# Fitting a nanobody to a charged helical surface

A helical surface crowded with glutamate, aspartate, lysine and arginine poses a difficult chemical problem. Its side chains are comfortable in water, and a binder that covers them must replace that water with suitable partners while keeping like charges apart. The target here, a sensor of an ECF-type sigma factor from Flavobacteriaceae, presented such a site.

Target sequence: MKKTILLIVFVSLAINLHAQDKHEKIKALKTAYITEQLNLTKAEAEKFWPIYNNFEEEKRALKKEAHESRKKVDIESLTEAQAKDMLEDMKALNNRRNEIYNSLIIDLQKVISAKKIVQLKKAEDDFNKKMFEEYRKRHHSDRKEGH

Starting nanobody (VHH): QVQLVESGGALVQPGGSLRLSCAASGFTFSKYWMRWYRQAPGKEREWVAAITAGLGTTTYEDSVKGRFTISRDDARNTVYLQMNSLKPEDTAVYYCAAYDYGKRDPSSGGRPLSHWGQGTQVTVSS

Folding the sequences together gives this model.
Amino acid sequence: MKKTILLIVFVSLAINLHAQDKHEKIKALKTAYITEQLNLTKAEAEKFWPIYNNFEEEKRALKKEAHESRKKVDIESLTEAQAKDMLEDMKALNNRRNEIYNSLIIDLQKVISAKKIVQLKKAEDDFNKKMFEEYRKRHHSDRKEGH
Amino acid sequence: QVQLVESGGALVQPGGSLRLSCAASGFTFSKYWMRWYRQAPGKEREWVAAITAGLGTTTYEDSVKGRFTISRDDARNTVYLQMNSLKPEDTAVYYCAAYDYGKRDPSSGGRPLSHWGQGTQVTVSS
């Protein structure tokens, strides 16, 4: 009950801040949720969060790199040589994505149990689902009340 | 082996400009993605900018877009960060990093071939 109420408040706050580019606010909500769901001890949290935060930063950077690599391509003016360079960038992005995820698992196994790492995957999925559901509720309410 | 050496950090006034350099050696520079990161005191390291090895596509963190420009000179094995309109919140140690995304070394156990410089201090203060 107490955990459910806390989560609802955090998800609601994240949705309210969405229009203000609240990357840091969403990160704070995710931090609170994961710490609670994994039941991290103080000692575990001190070792876990530096590793997980680095992973999140690398993932965020990679997502932007992938987006920009596809966004700026003008197909009509693209030479064969440029297309080959683009294909090399695509392969690099795929490899880096796998490396980031594998490195997270490897590094976390040094500091928390394998069961907690499996719980992390479920906690991440649950957090994303709750954030999407709260986003949908806020936008449905806004549209319905649009005078 | 692989070495990355940043330079160009300095104390500057708000609104000022700096150009950081990162000289690379010990690898085939043209095949590496290059990134700049920064870390302010008491804060986590954050990604700032990247440039791909293939097309040279540039990407920026939102807070620096329009103010910072990453570039590379493959003939000189150097990546640059031109920083304009500097703000106090840009104060940090700046690191360059090199990533071999296009070629994997299976003997490394699948770990990214990432290399880091020692950093250069940028201080923006009146």

All structures and binding effects described here were predicted by computation, and none was measured. Residues are numbered sequentially along each chain, without an antibody numbering scheme. Each candidate carried one change to the nanobody and was compared with the parent sequence, meaning the best design up to that point.

## CDR3 and the CDR2 face

The first candidate changed Pro112 to Glu in CDR3, where the proline had rested against target Glu99. The predicted verdict was beneficial, and Glu112 entered the parent sequence. The glutamate made no persistent contact with the target, while binder Lys65 now lay near the like charge of target Lys71. These contacts did not explain the gain.

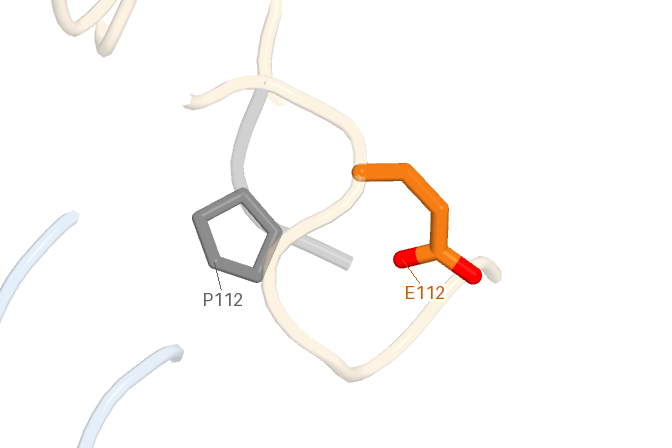
Pro112 to Glu, with the old binder laid onto the new pose, the old side chain gray and the new one orange; target residues, otherwise blue, are too distant to appear. The close-ups each come from a single predicted structure, whose polar contacts are dashed; the text goes by what most predictions agree on, which may be fewer bonds.

Next came Thr59 to Asn in CDR2. The threonine had nestled against target Lys64, Glu65 and Glu68. In this variant the modelled interaction was greatly weakened, so Thr59 stayed. No reliable pose emerged, but threonine's branched, methyl-bearing shape may have suited the hydrocarbon stems of those charged side chains better than an amide could.

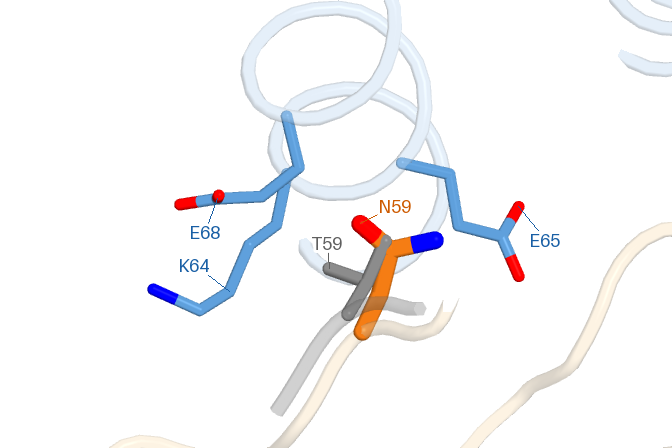
Thr59 to Asn, with target Lys64, Glu65 and Glu68.

Gly54 to Leu added a side chain to a CDR2 residue whose backbone hydrogen-bonded to target Asp89. Predicted affinity was lost as a result, and glycine was kept. The complex could not be modelled with confidence. One possibility is that a greasy, branched group sat poorly beside this acidic patch.

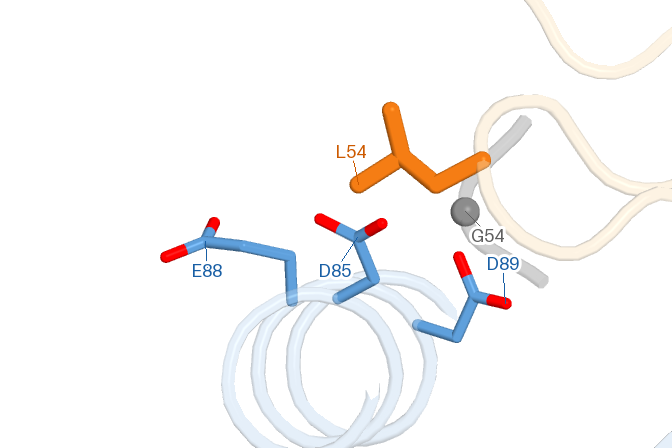
Gly54 to Leu, with target Asp85, Glu88 and Asp89.

In CDR3, Arg111 to Thr replaced a residue that, in the parent sequence, only grazed target Glu99, Ser103 and Asp107. The candidate was predicted to bind on par with its parent and was not adopted. Threonine found no lasting contact, which suggested that the arginine had contributed little in this setting.

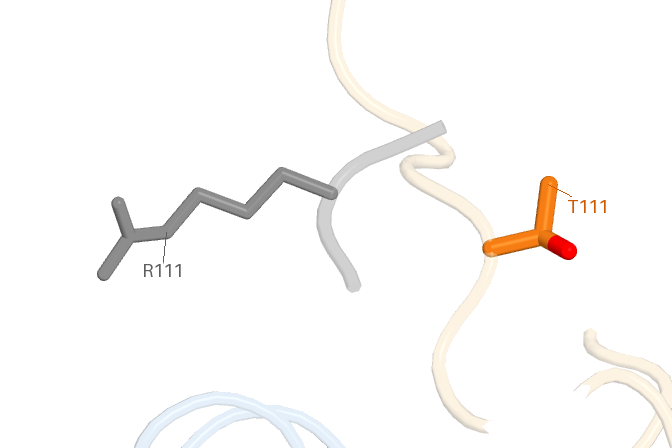
Arg111 to Thr, with the old binder laid onto the new pose and no target residue near enough to draw.

Ala50 to Tyr put an aromatic ring in CDR2 where a methyl group had touched target Glu65. Against the parent sequence, this variant lost heavily on computed affinity and was dropped. It gave no trustworthy pose. Since alanine already reached the target, there was probably too little room for tyrosine.

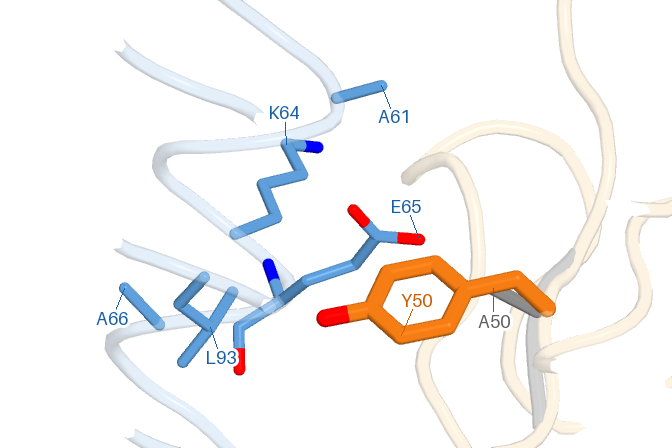
Ala50 to Tyr, laid onto the earlier design's pose, with target Ala61, Lys64, Glu65, Ala66 and Leu93.

The change of binder Tyr99 to Glu removed a CDR3 ring that had leaned on target Arg96. It was predicted to be inconsequential, and tyrosine remained. The new carboxylate formed a salt bridge with Arg96 but also approached the target's own Glu99. Repulsion and the loss of ring packing may have cancelled the attraction.

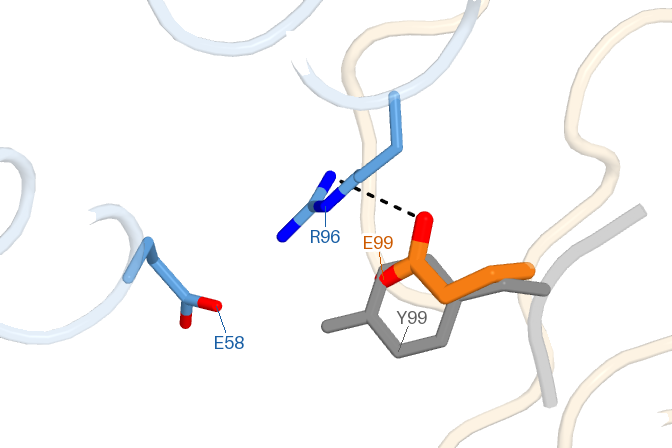
Binder Tyr99 to Glu, with target Glu58 and Arg96.

Thr59 to His returned to the CDR2 residue lying against target Lys64, Glu65 and Glu68. The computed interaction was weakened, and the parent sequence stood. Without a dependable pose the reason was uncertain, although histidine, like asparagine, lacks the compact branching that may have let threonine fit there.

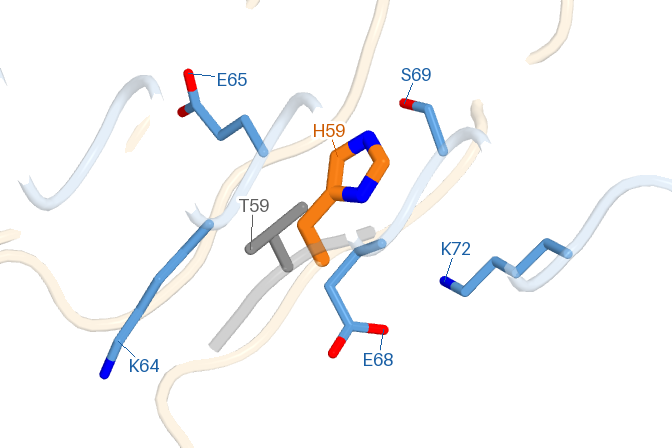
Thr59 to His, with target Lys64, Glu65, Glu68, Ser69 and Lys72.

Gly109 to Tyr enlarged a CDR3 residue that had just brushed target Ser103. Predicted affinity was neither gained nor lost, and the change was set aside. The ring settled against target Asn102, but a contact at the edge of the site may have been too exposed to matter.

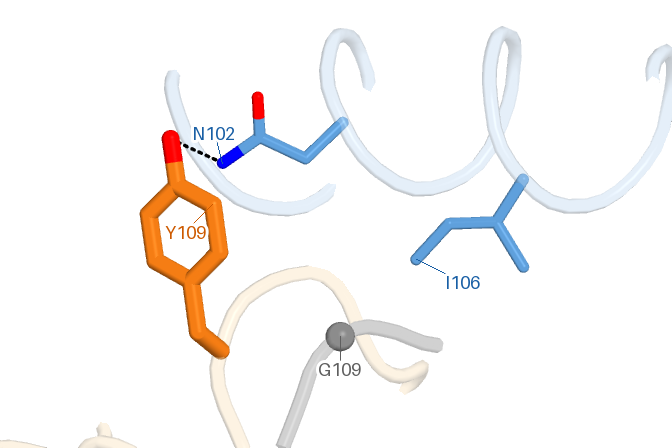
Gly109 to Tyr, with target Asn102 and Ile106.

## CDR1 and CDR2 opposite target Glu65 and Asp89

Ala50 to Lys placed a positive charge where alanine had met target Glu65. The prediction was a far poorer binder than the parent sequence, which kept its alanine. No convincing pose was found. Together with the tyrosine result, this suggested a space too tight for a long side chain, even one of complementary charge.

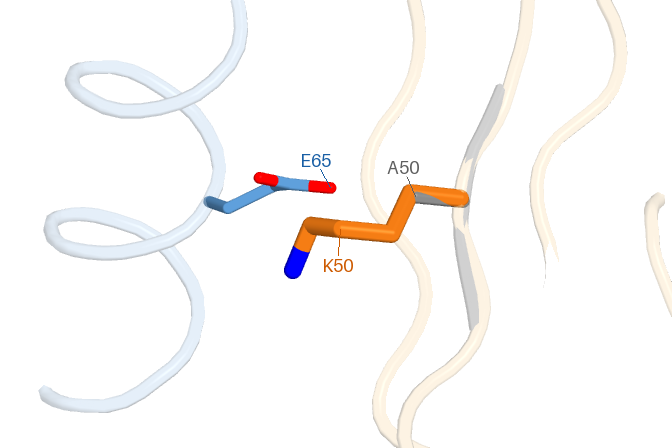
Ala50 to Lys, laid onto the earlier design's pose, with target Glu65.

Thr52 to Ser removed a methyl group from a CDR2 residue that both pressed against target Asp89 and hydrogen-bonded to it. This variant won on predicted affinity and became the parent sequence. Serine kept the hydrogen bond without the packing, while in CDR3, binder Glu112 gained a salt bridge to target Arg96 and contact with target Glu99. The smaller residue may have let the nanobody seat itself more favorably.

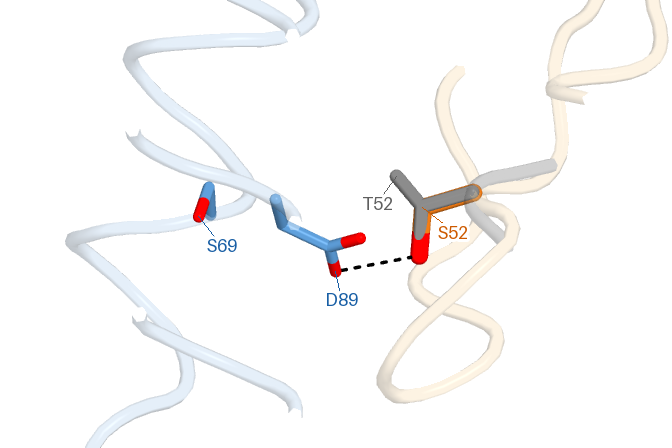
Thr52 to Ser, with target Ser69 and Asp89.

Arg35 to Glu reversed a charge in CDR1. The arginine had formed salt bridges with target Glu58 and Glu65, although it also lay near target Arg96. The computed effect was strongly detrimental, and Arg35 was retained. The variant could not be placed reliably, most likely because two attractions had given way to an acid facing two other acids.

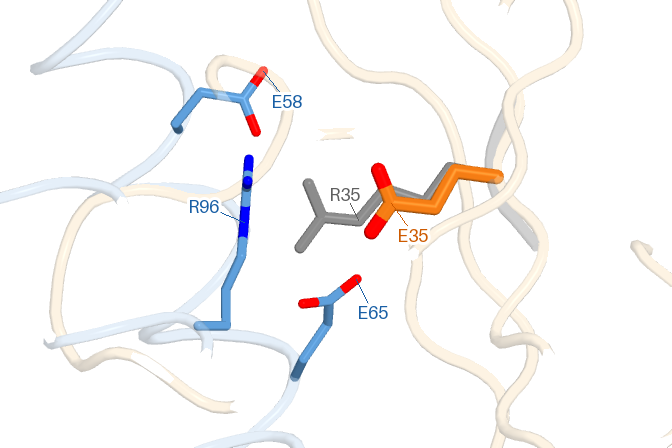
Arg35 to Glu, laid onto the earlier design's pose, with target Glu58, Glu65 and Arg96.

Also in CDR1, Trp33 to Leu replaced a ring system that spanned target Glu65, Asp89, Ala92 and Leu93. The predicted interaction was much weakened, so tryptophan stayed. No pose was secure, but leucine was presumably unable to cover the same area, which included one of the site's few nonpolar patches.

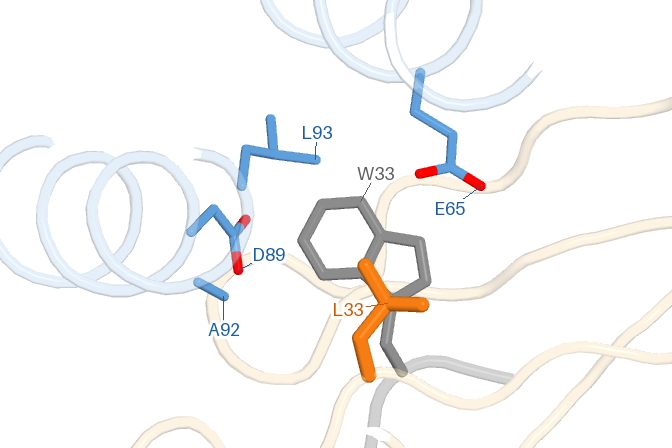
Trp33 to Leu, with target Glu65, Asp89, Ala92 and Leu93.

Gly54 to His revisited the CDR2 backbone contact with target Asp89. Modelled affinity neither rose nor fell, and glycine remained. Histidine preserved the backbone hydrogen bond and lay against target Asp85, Glu88 and Asp89. The position could therefore take a side chain, and a polar ring may have suited these acids better than leucine had, though the two candidates had different parents.

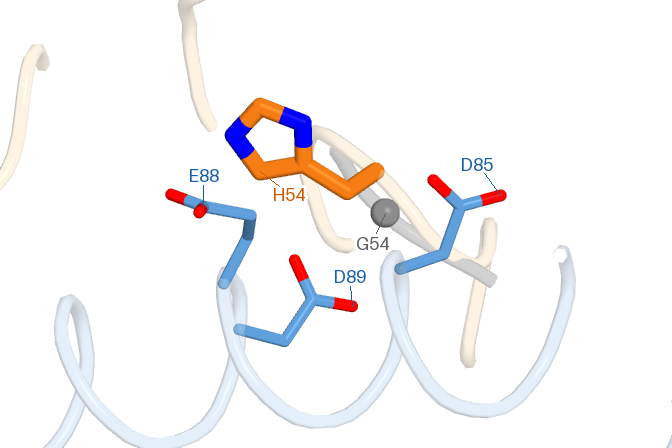
Gly54 to His, with target Asp85, Glu88 and Asp89.

## CDR3 beside target Arg96 and Glu99

Arg104 to Lys exchanged one positive residue for another at a position that had no stable target contact in the parent sequence. The candidate was predicted to be a better binder, and Lys104 was carried forward. Lysine formed a salt bridge with target Glu99. With the charge unchanged, its shorter reach or smaller charged tip probably made the pairing easier.

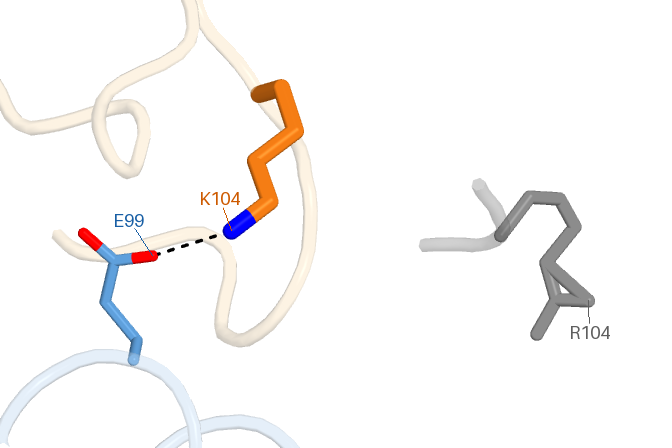
Arg104 to Lys, with the old binder laid onto the new pose and target Glu99 drawn.

Glu112 to Leu removed an acid that by now formed a salt bridge with target Arg96. It also touched target Glu99, despite their like charges, and shared a backbone hydrogen bond with it. The variant lost to its parent on computed affinity, so Glu112 stayed. Leucine lay against target Asn95 and Glu99, and binder Tyr101 gained a backbone hydrogen bond to Asn95. However, both the bridge to Arg96 and the one from binder Lys104 to target Glu99 disappeared, and the new contacts apparently could not repay that loss.

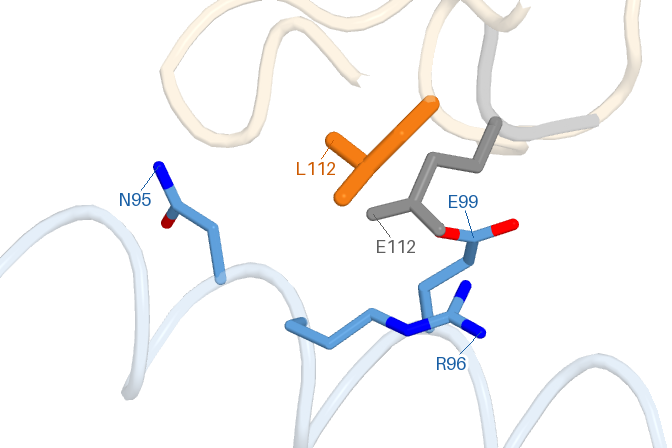
Glu112 to Leu, with target Asn95, Arg96 and Glu99.

## Around target Glu65 and Arg96

Ala50 to Ser added a hydroxyl to the small CDR2 residue touching target Glu65. The change was computed to be beneficial and joined the parent sequence. Serine maintained the contact and added a hydrogen bond to Glu65. Unlike tyrosine or lysine, it seemed to offer the carboxylate a partner while demanding little extra room.

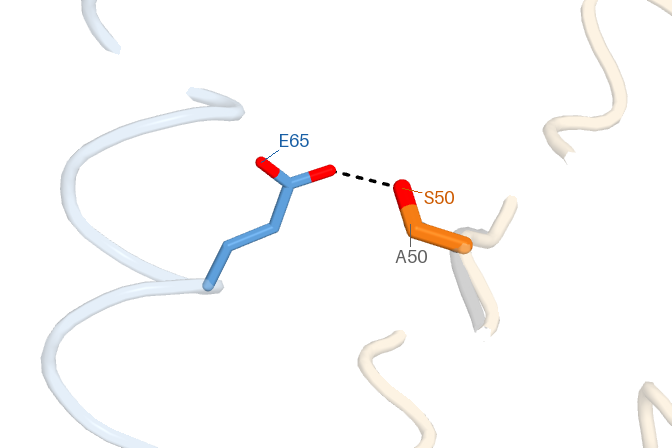
Ala50 to Ser, with target Glu65.

In CDR3, binder Tyr99 to Asn swapped the ring resting on target Arg96 for a small amide. The modelled interaction was preserved, and the parent sequence was left unchanged. Asparagine still touched Arg96. Elsewhere, binder Arg35 and Arg45 lost their salt bridges to target Glu58, and Arg45 lost a hydrogen bond to target Asn54. The contacts did not reveal why these losses cost so little.

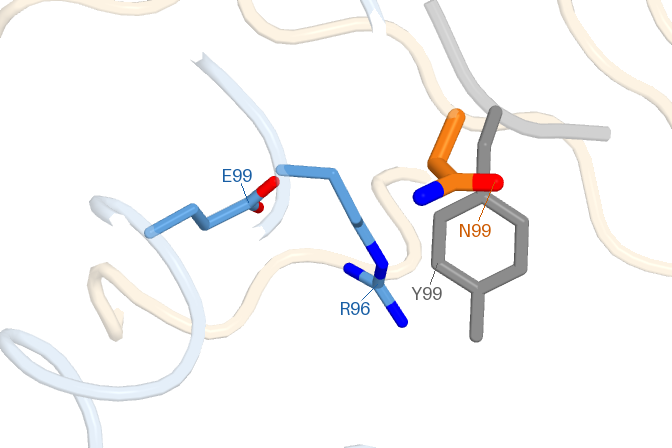
Binder Tyr99 to Asn, with target Arg96 and Glu99.

Binder Tyr99 to His put a smaller ring in place of the one against target Arg96. No affinity was predicted to be gained or lost, and tyrosine again remained. Histidine made only glancing contact with Arg96, which implied that close packing at this position was dispensable.

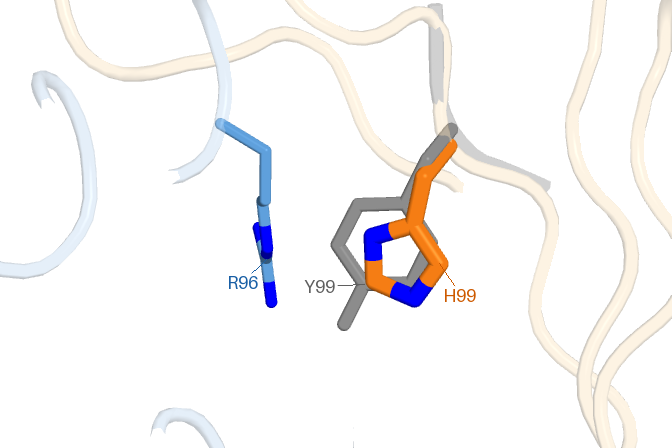
Binder Tyr99 to His, with target Arg96.

## The whole interface

The best design combined Pro112 to Glu, Thr52 to Ser, Arg104 to Lys and Ala50 to Ser. It was predicted to bind far better than the starting nanobody, with moderate confidence in the modelled interface.

Final sequence: QVQLVESGGALVQPGGSLRLSCAASGFTFSKYWMRWYRQAPGKEREWVASISAGLGTTTYEDSVKGRFTISRDDARNTVYLQMNSLKPEDTAVYYCAAYDYGKKDPSSGGRELSHWGQGTQVTVSS

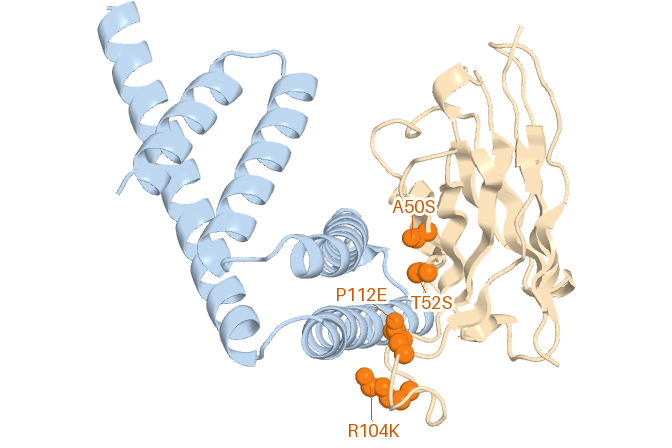
The final complex, with the target pale blue, the binder pale orange and the side chains that differ from the start as orange spheres.

The predictions favored a binder anchored through CDR1 and CDR2. That meant a broad aromatic ring at position 33 over target Ala92 and Leu93, arginine at 35 facing target Glu58 and Glu65, and compact threonine at 59. Small hydroxyl-bearing residues were preferred at 50 and 52, where serines hydrogen-bonded to target Glu65 and Asp89, respectively. Framework residues, including Tyr37, Trp47, Glu61 and Asp62, extended the modelled interface, although their importance was not tested.

In CDR3, the predictions favored complementary charges, with lysine at 104 for target Glu99 and glutamate at 112 for target Arg96. Binder positions 99, 109 and 111 tolerated the changes tried without benefiting from them. The predictions argued against bulk at 50, an acid at 35, asparagine or histidine at 59, and leucine at 33, 54 or 112. Overall, they favored keeping the existing packing and giving the target's charged groups polar partners small enough to fit.